Side-chain swaps in a minibinder against a HicA family toxin

The starting design was a helical minibinder of 67 residues, modelled against the strands of a type II toxin-antitoxin HicA family toxin from a Syntrophaceae bacterium. All structures and binding outcomes here were computed, and none was tested by experiment.

Target sequence: MQISLERGAMICNRFLVFSLPFLFPSGTLSYVNKKQRKTLADIYEKPTRCDVSWRAVESLFKAIGADIFEGRGSRVSVVFDQRVLDIHKPHPSGEMKKYAVEKIRDFLAVIGVKP

Starting binder: EIKKLVRRIIEKLGVSDGELYELLERFLESTKNEEFLKSIERMIDDFSKEDFREFIIKQLRRFLASQ

Predicted starting complex, target first:
Amino acid sequence: MQISLERGAMICNRFLVFSLPFLFPSGTLSYVNKKQRKTLADIYEKPTRCDVSWRAVESLFKAIGADIFEGRGSRVSVVFDQRVLDIHKPHPSGEMKKYAVEKIRDFLAVIGVKP
Amino acid sequence: EIKKLVRRIIEKLGVSDGELYELLERFLESTKNEEFLKSIERMIDDFSKEDFREFIIKQLRRFLASQ
């Protein structure tokens, strides 16, 4: 009988991420990786970039611990702590419309996630 | 307002249960975020029954865990 999660255990960084951004001042999340931090910085860059990929945005939201729900067609809803972002993911090009990047930036600011 | 939204949620889920009605009412009353309530209304229209159920179940589980 072994229930050892302490050693080498996955302290679920996603679970702690849910707590840390909400309880602490705005700032960069320590457990997002380098690519994800770059994506976060790119989203905040002005003028709004046109080369931010949906896959990068999706990866960032998952690391933050947001839930992603796909609707009809290209519709996506991102849910974090009773806040919902409704956007359209790009078609096969894979890059977000500037308008969508601006909505994502505003949403990240509201939930306290800044580069 | 809250009661109307609960009825819409139950209609979307296709399940009629007094305990669920009361739980949803308590959950929605506990939120102080009008924007979130409006988002739920949009989700009723935009999500499939299955996706909306997944969303609601997650919210209710989190609410119950917080009690």

The binder sat mainly on its third and fourth helices. From the third, Phe36 rested on the target's Gln82 and Val84, Ser39 and Met43 also met Val84, and Arg42 and Asp46 formed salt bridges with the target's Asp86 and Arg75, respectively. The binder's Phe47, Glu54 and Phe55 gathered around the target's Phe69, while its Lys58 and Arg62 paired with the target's Asp67. The binder's loop residues Thr31 and Asn33 hydrogen-bonded to the target's Gln82.

The first design, E54R/I57E, was a better predicted binder. Both swaps lay in the fourth helix. The binder's Glu54 had leaned on the target's Phe69, but Arg54 found no lasting partner, and position 57 had none before or after. The pose moved, bringing the binder's Asp45 into a backbone hydrogen bond with the target's Arg72, and its Gln59 and Arg62 to the target's Asp81. The gain may have come from this repositioning, though neither swap could be credited alone. This became the working design.

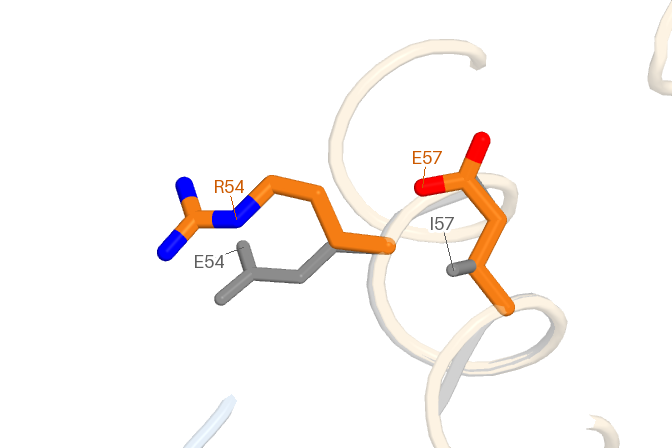
E54R/I57E, with the old binder laid onto the new pose, old side chains gray and new ones orange; target residues, blue in these close-ups, are too distant to appear. Each close-up shows one of several predicted models, with close polar atoms joined by dashes; some don't hold up in repeat predictions, and the text doesn't count them.

With F47L, computed binding rose sharply. In the loop between the binder's third and fourth helices, Phe47 had touched the target's Phe69 and Ser77, whereas Leu47 touched only Phe69. The binder shifted, and its Thr31 exchanged a hydrogen bond for packing against the target's Gln82. A smaller, still hydrophobic side chain perhaps let the binder settle more comfortably around Phe69. The swap was carried forward.

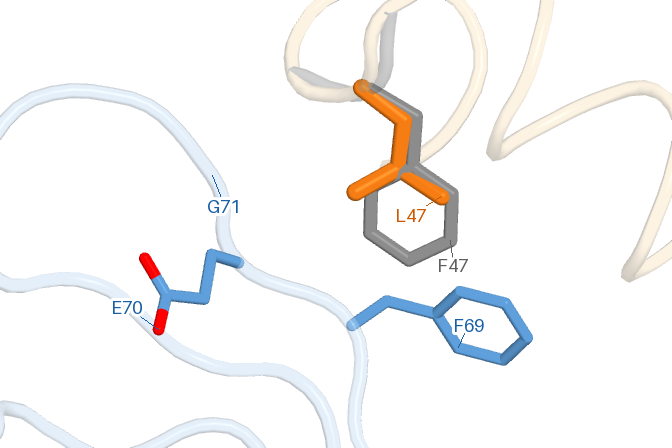
F47L beside the target's Phe69, Glu70 and Gly71, with the old binder laid onto the new pose.

R54G/K58P underperformed badly in silico and was dropped. The binder's Arg54 had only grazed the target's Phe69, but Lys58 had lain against the target's Asp67 in a salt bridge. The model could not place the variant reliably. Glycine and proline both destabilize helices, so damage to the fourth helix may have compounded the loss of the charge pair.

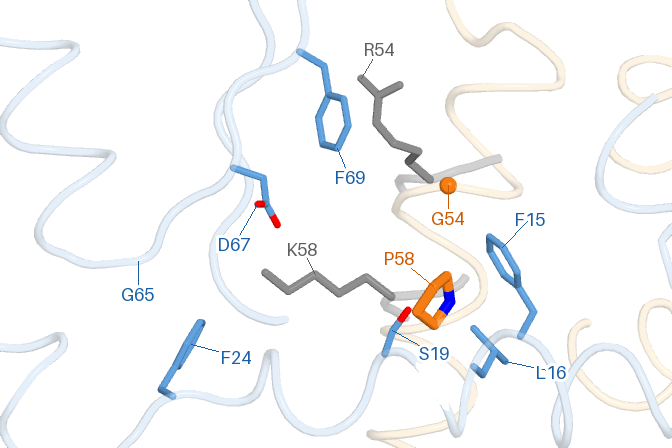
R54G/K58P laid onto the earlier pose, near target residues including Asp67 and Phe69.

K58W alone made the modelled interaction much weaker. Tryptophan still lay against the target's Asp67 but could not form lysine's salt bridge. In the altered pose, the binder's Asp51 and Arg54 gained hydrogen bonds to the target backbone at Glu70 and Ile68, without rescuing the design. This suggested that position 58 needed a positive charge more than bulk, and Lys58 stayed.

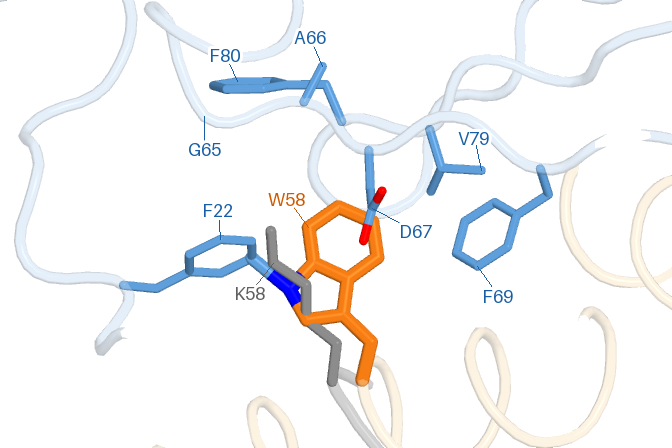
K58W among target residues including Asp67, Phe69 and Val79.

After F55Q, the design was far less likely to bind, by the model. The binder's Phe55, in the fourth helix, had covered the target's Phe69 and Val79, and with glutamine no dependable pose emerged. A polar amide was probably a poor substitute on this hydrophobic patch. The working design kept its phenylalanine.

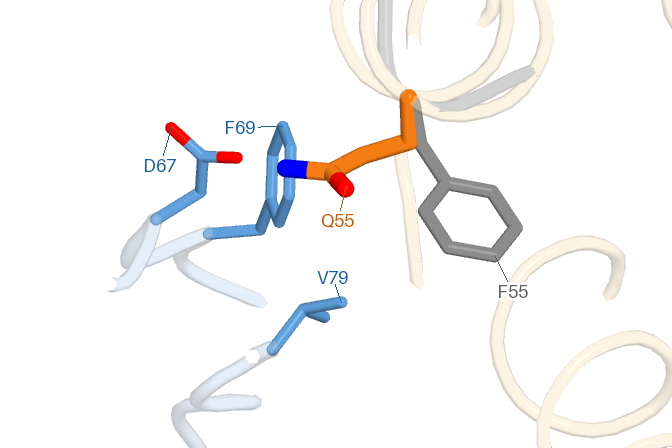
F55Q laid onto the earlier pose, with the target's Asp67, Phe69 and Val79.

R53A/R61G left computed binding about level. In the fourth helix, Ala53 gave up arginine's contact with the target's Ile3, and Gly61 brushed the target's Leu16 where arginine had brushed Ser19. As the pose shifted, hydrogen bonds to the target's Glu70 and Arg72 formed, while others to Arg72 and Asp81 disappeared. Neither arginine seemed essential, but the swaps were not adopted.

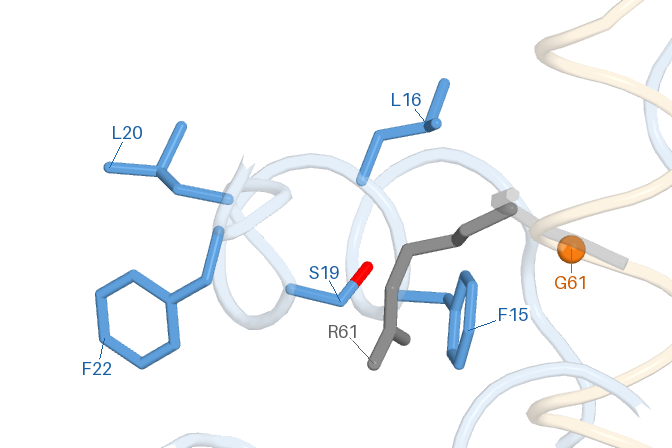
R61G near target residues including Leu16 and Ser19.

F36L/K58Q gave a much poorer predicted binder and was set aside. In the third helix, Leu36 still reached the target's Gln82 but lost phenylalanine's contact with Val84. Gln58 offered the target's Asp67 a neutral hydrogen bond in place of a salt bridge. The pose moved as well, and either swap could have caused the decline.

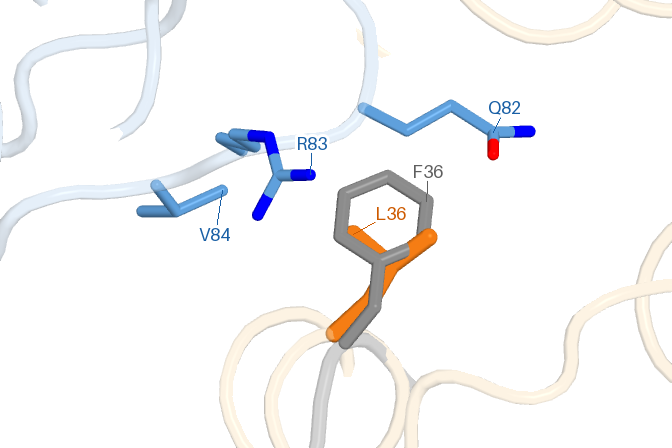
F36L beside the target's Gln82, Arg83 and Val84.

For F55L, the modelled interaction was essentially unchanged. Leucine covered the target's Phe69 and Val79 as phenylalanine had, and a shift in pose let the binder's Arg54 pair with the target's Asp67. Taken with the glutamine result, this implied that position 55 needed hydrophobicity but not necessarily a ring. The working design stayed as it was.

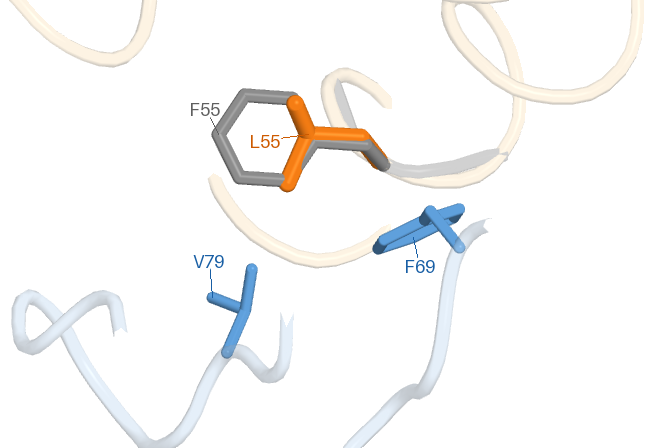
F55L against the target's Phe69 and Val79, with the old binder laid onto the new pose.

E29R/D51E outperformed the working design in silico and replaced it. Position 29, in the second helix, had no persistent target contact with either residue. In the fourth helix, Asp51 had rested on the target's Phe69, while the longer Glu51 hydrogen-bonded to the backbone of Glu70. The repositioned binder also bonded through Arg54 to the target's Ile68 backbone and through Thr31 to Gln82, though its Gln59 let go of Asp81. Better engagement of the target's strand was a plausible cause, but similar bonds had not saved K58W, and neither swap was tested alone.

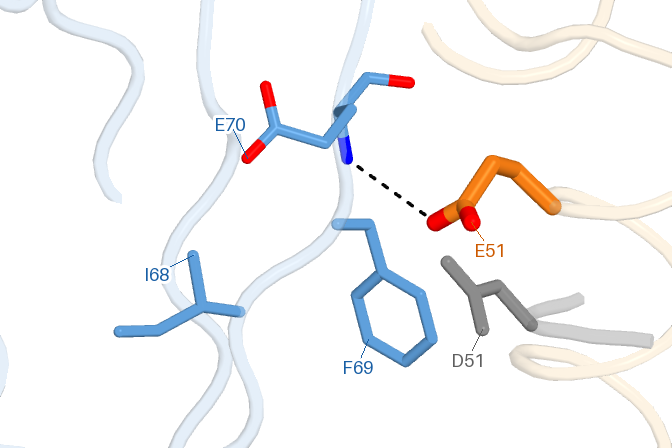
D51E alongside the target's Ile68, Phe69 and Glu70.

L13E made little difference to computed binding and was not kept. This residue in the binder's first helix touched the target's Leu5 as either leucine or glutamate. Its tolerance of a charge suggested a peripheral contact.

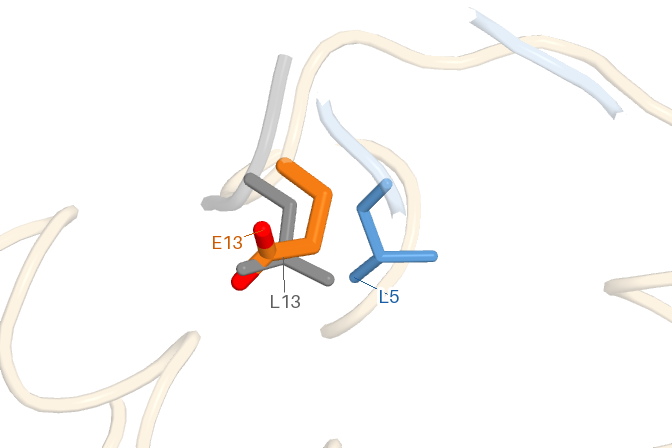
L13E next to the target's Leu5.

The modelled interaction weakened greatly with F36N. The binder's Phe36 had spanned the target's Gln82 and Val84, and the asparagine variant had no trustworthy pose. This swap isolated position 36, where a small polar side chain presumably could not replace the ring's broad nonpolar surface. Phe36 was retained.

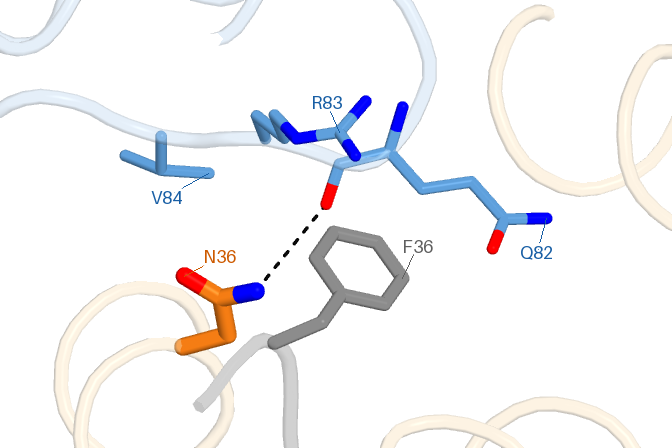
F36N with the target's Gln82, Arg83 and Val84.

L20D was about as likely to bind as the working design, by the model. In the second helix, Leu20 had scarcely reached the target's Leu5. In a shifted pose, Asp20 met the target's Arg14 and Phe15, forming a salt bridge with the former and a hydrogen bond to the latter's backbone, and nearby binder residues joined in. The contacts did not explain why this brought no gain, and the swap was left out.

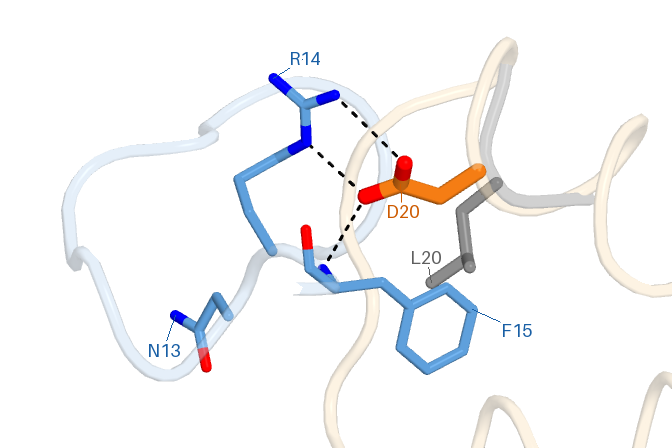
L20D near the target's Asn13, Arg14 and Phe15, with the old binder laid onto the new pose.

Computed binding fell steeply for D17N/E51R, which was discarded. In a binder loop, Asn17 lost aspartate's faint contact with the target's Gly8. Arg51 kept the hydrogen bond to the target's Glu70 backbone and also packed against that residue, but the pose changed and the binder's Arg54 lost its bond to Ile68. The charge reversal may have unsettled the fourth helix's seating, although a role for Asn17 could not be excluded.

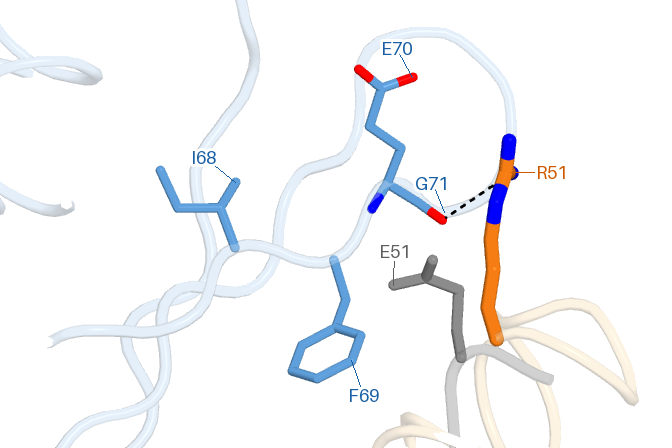
E51R beside the target's Ile68, Phe69, Glu70 and Gly71.

R53N/R62H performed much like the working design in silico and was not taken up. The binder's Arg53 had rested on the target's Leu5, whereas Asn53 only skimmed Met1, Gln2 and Ile3. Arg62 by now had no regular partner, and His62 reached the target's Phe18 as the pose moved. These exchanges outside the target's strands appeared to matter little.

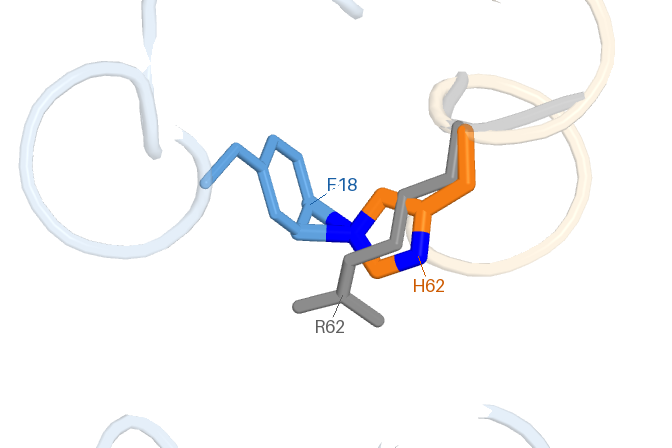
R62H near the target's Phe18, with the old binder laid onto the new pose.

F36H/I56L was a far poorer predicted binder and was rejected. No reliable pose remained once the binder's Phe36, on the target's Gln82 and Val84, and Ile56, just within reach of its Leu5, were replaced. Histidine's smaller, more polar ring was the likelier cause given the other results at position 36, but it was not isolated.

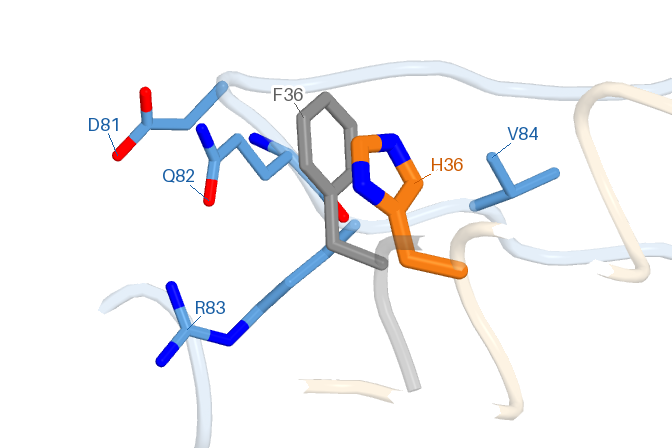
F36H with the target's Asp81, Gln82, Arg83 and Val84.

With Q59R/R61E, computed binding held roughly steady. In the fourth helix, Gln59 had lightly touched the target's Val79, and Arg59 formed a salt bridge with Asp67. Arg61 had grazed the target's Gln2 and Ile3, and Glu61 packed against Ile3 and hydrogen-bonded to its backbone. Another positive charge at Asp67 may have added little with Lys58 already there. The working design was unchanged.

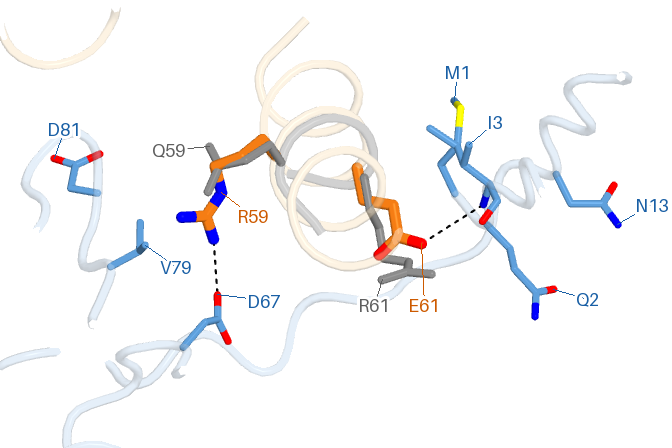
Q59R/R61E among target residues including Ile3, Asp67 and Val79.

The best design overall carried E29R/F47L/D51E/E54R/I57E. It was a far better predicted binder than the start, with a confidently modelled interface.

Final binder: EIKKLVRRIIEKLGVSDGELYELLERFLRSTKNEEFLKSIERMIDDLSKEEFRRFIEKQLRRFLASQ

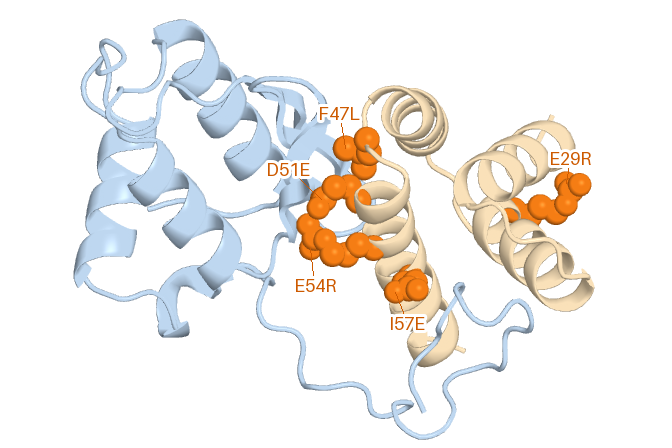
The whole final complex, with the target pale blue, the binder pale orange and side chains that differ from the start as orange spheres.

Against this target, the predictions favored hydrophobic cover on its strands, flanked by matched charges. That meant phenylalanine at binder position 36 over the target's Gln82 and Val84, phenylalanine or leucine at 55 over Phe69 and Val79, leucine in preference to phenylalanine at 47, and lysine at 58 facing Asp67. The binder's Glu51 and Arg54, bonded to the target's strand backbone, were also favored, though each arrived with another swap. The salt bridges from the binder's Arg42 and Asp46 to the target's Asp86 and Arg75 were present in both the starting and final designs but were never tested.

The predictions argued against polar residues at 36 or 55, loss of the charge at 58 and, less certainly, arginine at 51 or helix breakers at 54 and 58. Added contacts with the target's N-terminal region brought no predicted gain.